The target is a PrcB C-terminal domain-containing protein from Halieaceae, and the sequence shown may be one domain of it. Its site combines a helical stretch with neighbouring loops. The binder is a nanobody, numbered sequentially along its chain rather than by an antibody scheme.

Target sequence: MMKIRSGLTAVFLLAISACQSGAGETGADTVPILAVYSDSQCLKRELGIEVIRDAGALAVWWAPLSRMQLPQRQLPQELATIDFVTSAVFVVSMGSRPTPDYAVELYSDRAPVQGSSLTLPVDFLQPTPGAALAQVVTSPCAVFTVPVNHYETIAVRDSQGNNMLESQL

Starting nanobody: QVQLVESGGGLVQAGGSLRLSCAASGSTSSIYIMGWYRQAPGKERELVAAIYVSSGEAYYADSVKGRFTISRDNAKNTVYLQMNSLKPEDTAVYYCAAYLLADEEFYWGQGTQVTVSS

The predicted pose of the binder on its target:
Amino acid sequence: MMKIRSGLTAVFLLAISACQSGAGETGADTVPILAVYSDSQCLKRELGIEVIRDAGALAVWWAPLSRMQLPQRQLPQELATIDFVTSAVFVVSMGSRPTPDYAVELYSDRAPVQGSSLTLPVDFLQPTPGAALAQVVTSPCAVFTVPVNHYETIAVRDSQGNNMLESQL
Amino acid sequence: QVQLVESGGGLVQAGGSLRLSCAASGSTSSIYIMGWYRQAPGKERELVAAIYVSSGEAYYADSVKGRFTISRDNAKNTVYLQMNSLKPEDTAVYYCAAYLLADEEFYWGQGTQVTVSS
Repeated sequence: MMKIRSGLTAVFLLAISACQSGAGETGADTVPILAVYSDSQCLKRELGIEVIRDAGALAVWWAPLSRMQLPQRQLPQELATIDFVTSAVFVVSMGSRPTPDYAVELYSDRAPVQGSSLTLPVDFLQPTPGAALAQVVTSPCAVFTVPVNHYETIAVRDSQGNNMLESQL
Repeated sequence: QVQLVESGGGLVQAGGSLRLSCAASGSTSSIYIMGWYRQAPGKERELVAAIYVSSGEAYYADSVKGRFTISRDNAKNTVYLQMNSLKPEDTAVYYCAAYLLADEEFYWGQGTQVTVSS
């Protein structure tokens, strides 16, 4: 869906009363995005973005998560069935959090793309203020897929419009 | 980095008990999870029990549930594996392991032999 920026162009609309959407002012493109996995214990210390480029890298990413967790955790089907020929895969990690109920969630099923820059529409959820929570350290993350492309820059932008993370690929 | 040193292995009759200890030294404040693995001859190394340091929550393989208990002492630099009702199938080298969140790395001890005779 193309975003249209409204501005102080009302005078221009009156003077250019048949102002067409010019070809040079095309809106932002989007691609579908899926959240395919989330976990409260992803064993990452810091806030960040990772790219998983193939099934071998996925297995390396998964290995620490399976080593110290019981019951014995096989690679989830949602991850095992990723087609890296057609999908680009990103992990967004919150890093260490002092309590449960932090989470990484999509707020849109469409991710903005501008040129080679991809933006993930992701909120970092916090516990309800005033909640009584166990003092259990967590390390939340989520795994997202978009159609494969030549992305050079990736960012995370929350639903309030804040840019939370940016990385060169 | 941490160093992990296991002790308490040995020979025991079936039905008996042993207590394994794992003393951690070095950068121990960043230990996130500690656990015990075992490896029997000709078999792959398998997780036996693990404990999350912050919560004290413990997890066990089905084969040892109800017989083994993982715990930490007050110093929190040492974890124990109390092994009761031992069976010949529990014969293995037992390795202590730790995941340090600051390093995002697993560290391993050298192992201690447990032999359960029938």

At the start, nanobody I33, Y37, L47 and F106 surround the target's helical M68, while CDR3 meets the target's L43 to R45 segment and CDR2 reaches V136 and V137. All structures and outcomes here are computed, not measured, with each design judged on its predicted interface. Changes are always in the nanobody.

## Mutant 1: positions 97 and 101

Changing A to I at position 97 and L to K at position 101, both in CDR3, gives a large predicted loss. A97 only grazes target M68, while L101 rests against target L43, K44 and R45. The mutant cannot be placed reliably, so its contacts are unknown. Lysine may be repelled by the two basic residues, though the bulkier I97 could also contribute.

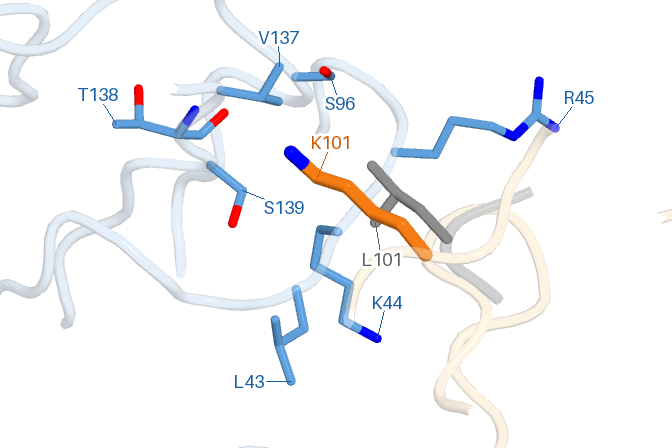
L to K at position 101, overlaid on the earlier pose near target L43, K44 and R45, with the old side chain gray, the new one orange and target residues blue. These views use one predicted model apiece and draw its polar contacts as dashes; the text goes by what most predictions agree on, which may be fewer bonds.

## Mutant 2: positions 50 and 99

A to R at position 50 (CDR2) with Y to K at position 99 (CDR3) ranks far lower. A50 lies just within reach of target M68, and Y99 contacts target L43 and hydrogen-bonds to its backbone. No dependable complex emerges, plausibly because two long, charged side chains now face nonpolar ones.

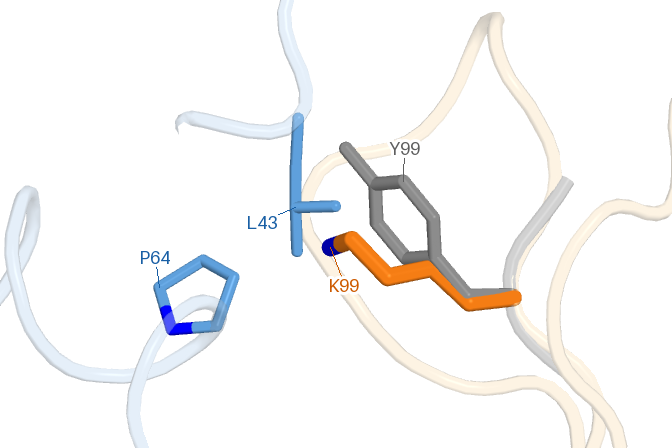
Y to K at position 99, overlaid on the earlier pose near target L43 and P64.

## Mutant 3: positions 101 and 102

In CDR3, L to V at position 101 and A to V at position 102 are together expected to hurt greatly. L101 spans target L43 to R45, and A102 brushes R45. Adjacent branched valines might constrain the loop, but the mutant's placement is too uncertain to show a cause.

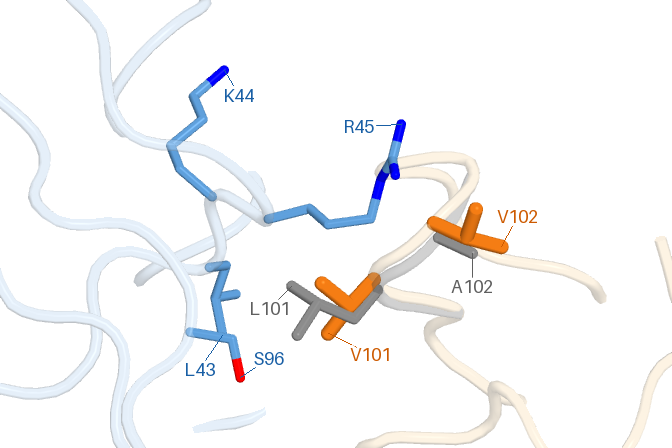
L to V at position 101 and A to V at position 102, overlaid on the earlier pose near target L43, K44 and R45.

## Mutant 4: positions 33 and 97

With I to W at position 33 (CDR1) and A to N at position 97, the design comes out far ahead in the prediction. W33 keeps isoleucine's contact with target M68 and adds a hydrogen bond to its backbone, which the indole NH can donate. N97 has no consistent partner. Nanobody Y99 also gains contact with M68, while Y32 and Y37 lose backbone hydrogen bonds to target V137 and R67. A fuller grip on M68 may explain the gain, although neither change is isolated. Both are carried forward in the best design so far.

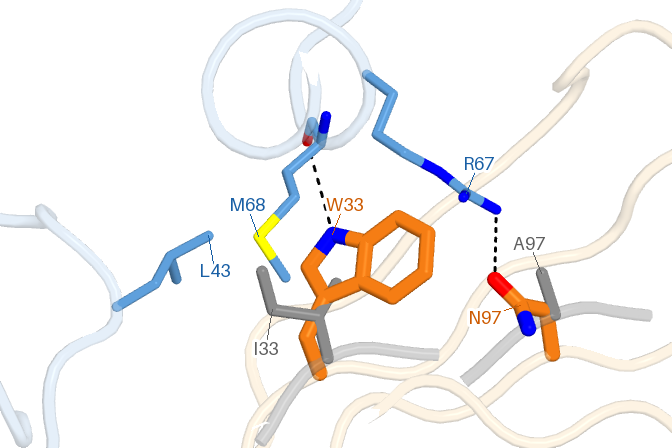
I to W at position 33 and A to N at position 97, near target L43, R67 and M68.

## Mutant 5: positions 33 and 99

W to V at position 33 with Y to F at position 99 is a predicted loss. V33 still touches target M68 but loses the backbone hydrogen bond. F99 stays against target L43, but no longer bonds to its backbone or reaches M68. Nanobody Y32 and Y37 recover their earlier bonds, apparently without compensating in this pose.

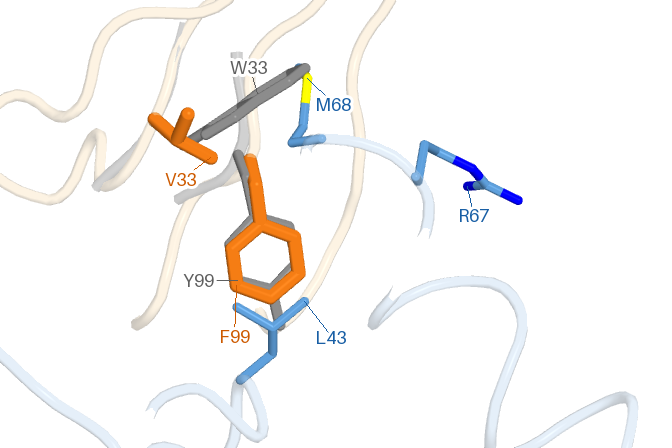
Y to F at position 99 and W to V at position 33, near target L43, R67 and M68.

## Mutant 6: positions 99 and 106

Y to F at position 99 and F to Y at position 106 (CDR3) leave the design far behind in the prediction. The pair removes the hydroxyl that probably bonds to the target's L43 backbone and adds one to the ring lying against target P64, R67 and M68. Either could unsettle this arrangement, and no trustworthy replacement is found.

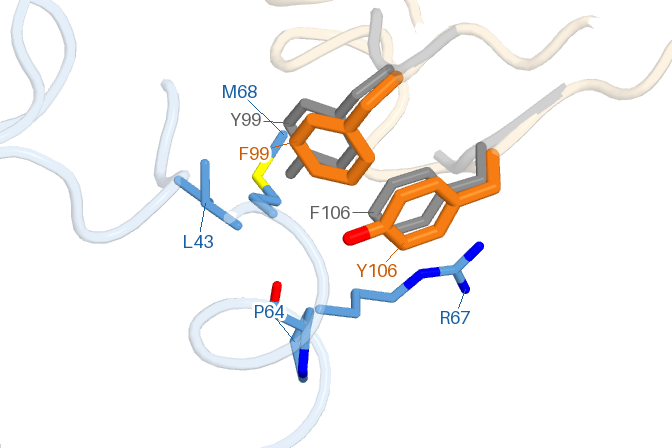
F to Y at position 106 and Y to F at position 99, overlaid on the earlier pose near target L43, P64, R67 and M68.

## Mutant 7: positions 33, 57, 97 and 102

This mutant combines W to I at position 33, E to D at position 57 (CDR2), N to A at position 97 and A to R at position 102, and ranks far lower. Its position on the target is unresolved. It undoes both changes of mutant 4 and adds positive charge where A102 hydrogen-bonds through its backbone to target R45. E57 has no lasting target contact to lose.

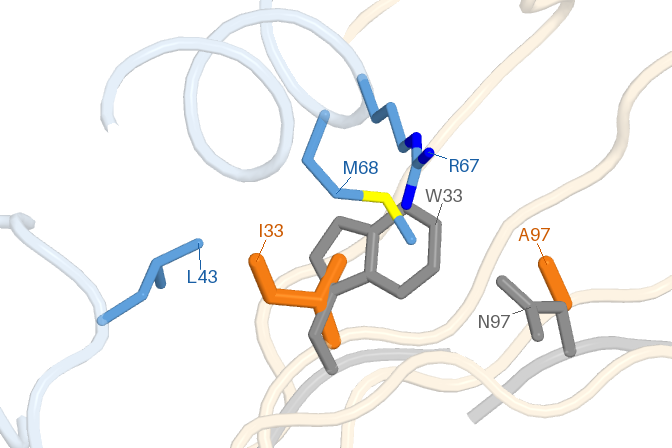
W to I at position 33 and N to A at position 97, near target L43, R67 and M68.

## Mutant 8: positions 32, 54, 55 and 99

A large predicted loss follows Y to N at position 32 (CDR1), S to V at position 54, S to D at position 55 (both CDR2) and Y to L at position 99. Y32, S54 and Y99 hydrogen-bond to target Q41, V137 and L43, respectively, and S55 adjoins V136. No reliable complex is modelled, perhaps because two aromatic rings disappear and a charge arrives beside a nonpolar residue.

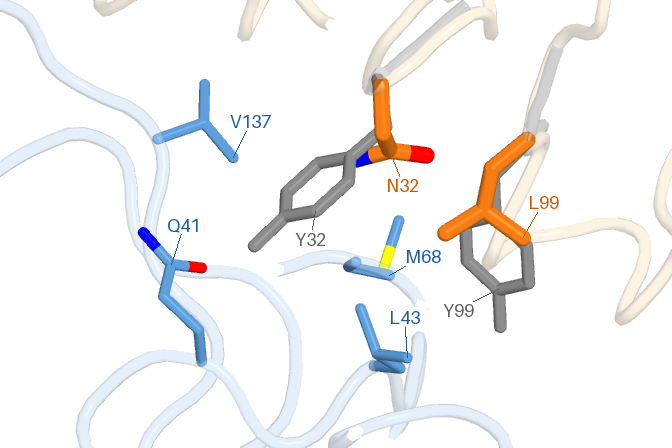
Y to N at position 32 and Y to L at position 99, overlaid on the earlier pose near target Q41, L43, M68 and V137.

## Mutant 9: positions 33, 54, 57 and 97

W to I at position 33, S to A at position 54, E to D at position 57 and N to A at position 97 are expected to hurt substantially. Binding geometry is again uncertain. Besides reversing mutant 4, the set removes the serine hydroxyl that probably bonds to the target's V137 backbone, so two polar anchors may go at once.

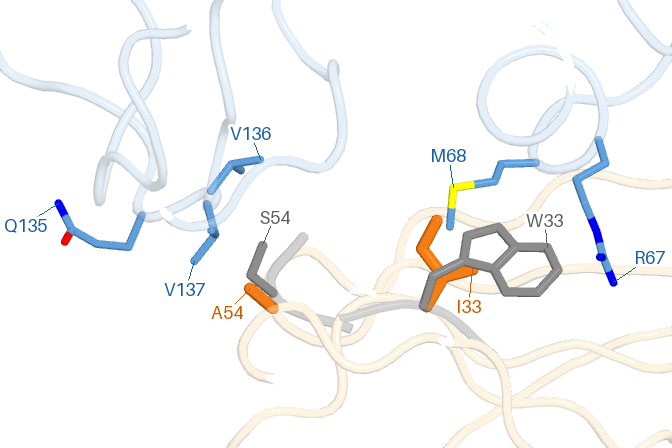
S to A at position 54 and W to I at position 33, overlaid on the earlier pose near target M68, V136 and V137.

## Mutant 10: positions 97 and 99

Combining N to V at position 97 with Y to W at position 99 ranks much lower. N97 makes no regular contact, whereas Y99 bridges target L43 and M68. Tryptophan may be too wide for that space, but without a credible pose the cause remains open.

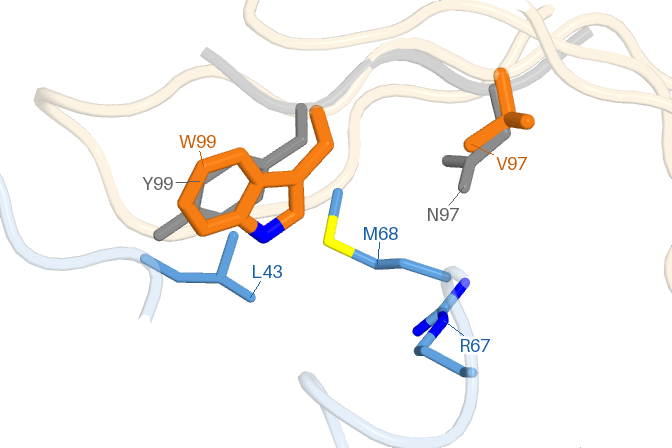
Y to W at position 99 and N to V at position 97, overlaid on the earlier pose near target L43, R67 and M68.

## Mutant 11: positions 55 and 102

S to V at position 55 with A to E at position 102 comes out behind in the prediction. V55 retains contact with target V136, and E102 keeps the backbone bond to target R45 while also leaning against it. Both pairings look chemically suitable and do not explain the loss. It may reflect nanobody S54 leaving V136 and Y99 leaving M68.

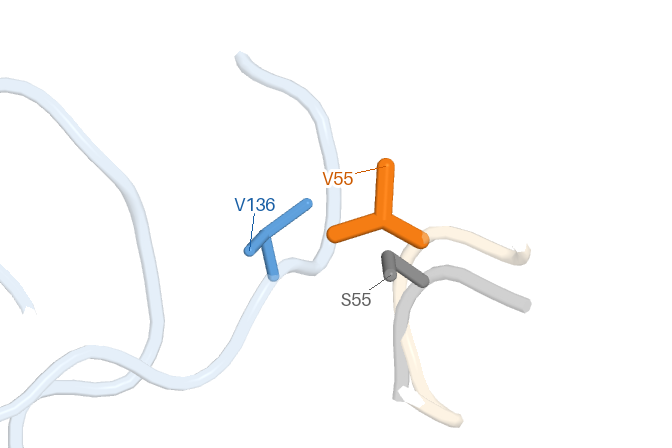
S to V at position 55, beside target V136.

## Mutant 12: positions 32 and 33

Y to F at position 32 and W to L at position 33 produce a large predicted loss. Y32 hydrogen-bonds to target Q41, and W33 to the M68 backbone. The replacements remain hydrophobic but cannot donate side-chain hydrogen bonds, which may be why no well-defined complex is predicted.

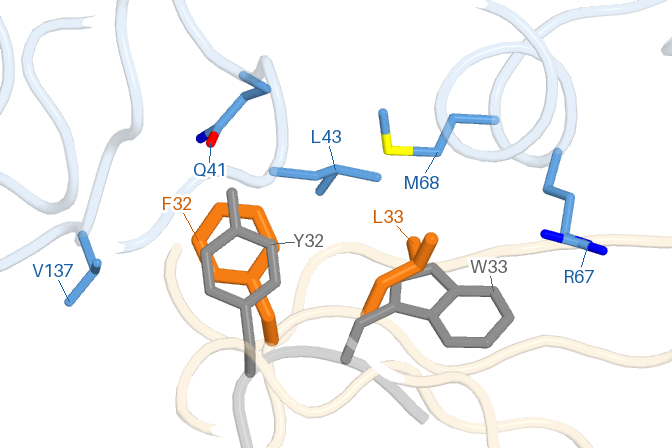
Y to F at position 32 and W to L at position 33, near target Q41, L43, M68 and V137.

## Mutant 13: positions 55 and 106

With S to G at position 55 and F to Y at position 106, the design ranks far lower. Glycine removes the side chain next to target V136, and tyrosine adds a hydroxyl near target P64, R67 and M68. As in mutant 6, placement is unreliable, hinting that Y106 fits this arrangement poorly, though it is not tested alone.

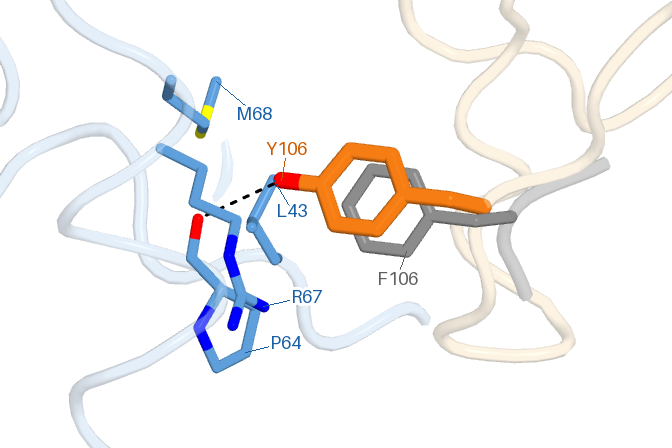
F to Y at position 106, near target L43, P64, R67 and M68.

## Mutant 14: positions 33 and 102

W to V at position 33 with A to L at position 102 is expected to hurt considerably. V33 and L102 still touch target M68 and R45, respectively, but both positions lose their hydrogen bonds, and nanobody Y99 slips off M68. Restored contacts from nanobody Y32, Y37 and L47 do not appear to offset this.

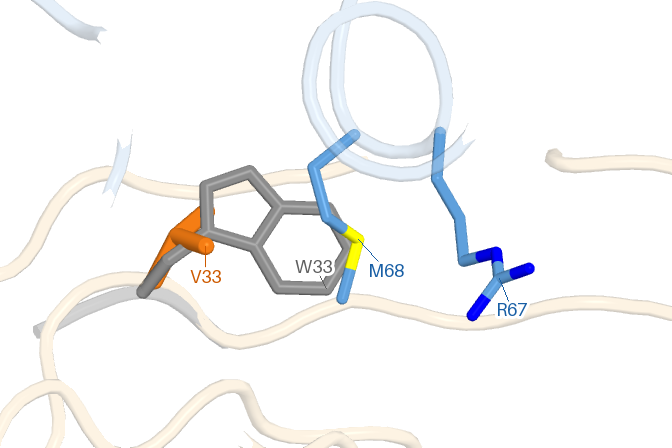
W to V at position 33, beside target R67 and M68.

## Mutant 15: positions 54 and 102

S to L at position 54 and A to Q at position 102 give a predicted loss. S54 contacts target V136 and V137 and bonds to the latter's backbone, whereas L54 only skims V137. Q102 preserves the backbone bond to target R45 and adds contact with it. The effect seems to spread, since nanobody W33 loses its bond to M68 and Y99 its contact there.

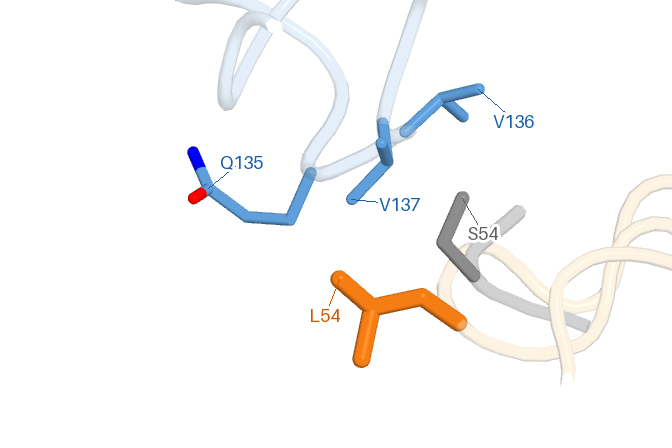
S to L at position 54, near target Q135, V136 and V137.

## Mutant 16: positions 33, 97, 99 and 106

Together, W to V at position 33, N to T at position 97, Y to F at position 99 and F to Y at position 106 come out ahead in the prediction. The nanobody shifts on the target. V33 now meets target L70 instead of M68, T97 lightly touches L70, and F99 leaves L43 while staying on M68. Y106 gives up P64, lies against R67, M68 and L70, and hydrogen-bonds to the R67 and M68 backbones.

Nanobody Y32 trades its bond to target Q41 for one to Q69, and framework Y37 and L47 gain contacts with L70 and P71. V33, F99 and Y106 all appeared in lower-ranking mutants, so their value probably depends on this combination and its new pose. All four changes are carried forward.

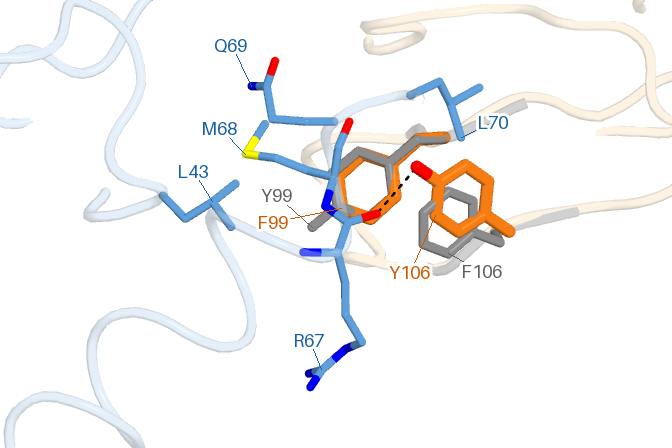
F to Y at position 106 and Y to F at position 99, with the old binder overlaid on the new pose near target R67, M68, Q69 and L70.

## Mutant 17: positions 54 and 101

S to G at position 54 with L to V at position 101 ranks higher than the best design so far. In the shifted pose, S54 touches target V136 without its former hydrogen bond, so glycine, which just grazes V136, probably sacrifices little. L101 contacts target Q41, while V101 reaches both Q41 and L43. That added contact may help here, although mutant 3 carried V101 with a different partner change and starting pose and fared poorly. Both changes are kept.

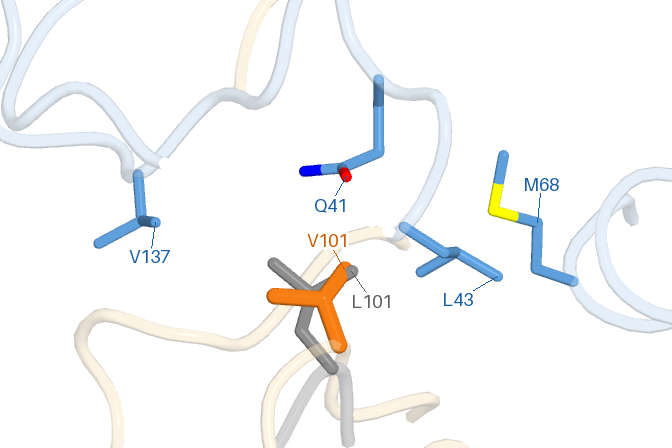
L to V at position 101, near target Q41, L43, M68 and V137.

## The resulting design

Mutant 17 is the best design overall. It ranks far above the start, with a confidently predicted interface, and differs from it by V33, G54, T97, F99, V101 and Y106.

Final nanobody: QVQLVESGGGLVQAGGSLRLSCAASGSTSSIYVMGWYRQAPGKERELVAAIYVGSGEAYYADSVKGRFTISRDNAKNTVYLQMNSLKPEDTAVYYCTAFLVADEEYYWGQGTQVTVSS

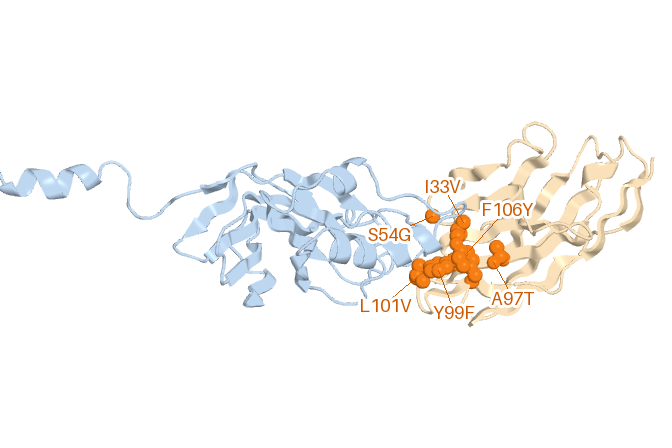
The final complex, with the target pale blue, the nanobody pale orange and side chains that differ from the start as orange spheres.

The predictions favor a binder that encloses the target's M68 and L70. Aromatic nanobody residues Y32, F99 and Y106 cover M68, while V33, Y37, L47, A50 and Y106 surround L70, and L47 and Y59 meet P71. Tyrosine hydroxyls suit the polar groups nearby, with Y106 bonding to the target's R67 and M68 backbones and Y32 and Y52 to Q69. At the edges, compact residues are favored: V101 against target Q41 and L43, A102 with its backbone bond to R45, and G54 near V136.

The predictions disfavor mutants with added positive charge at positions 50, 99, 101 or 102, larger residues at 54 or 102, or hydrogen bonds removed without replacement. Because every mutant carries several changes, these preferences apply to combinations, and positions 33, 97, 99 and 106 in particular are best considered together.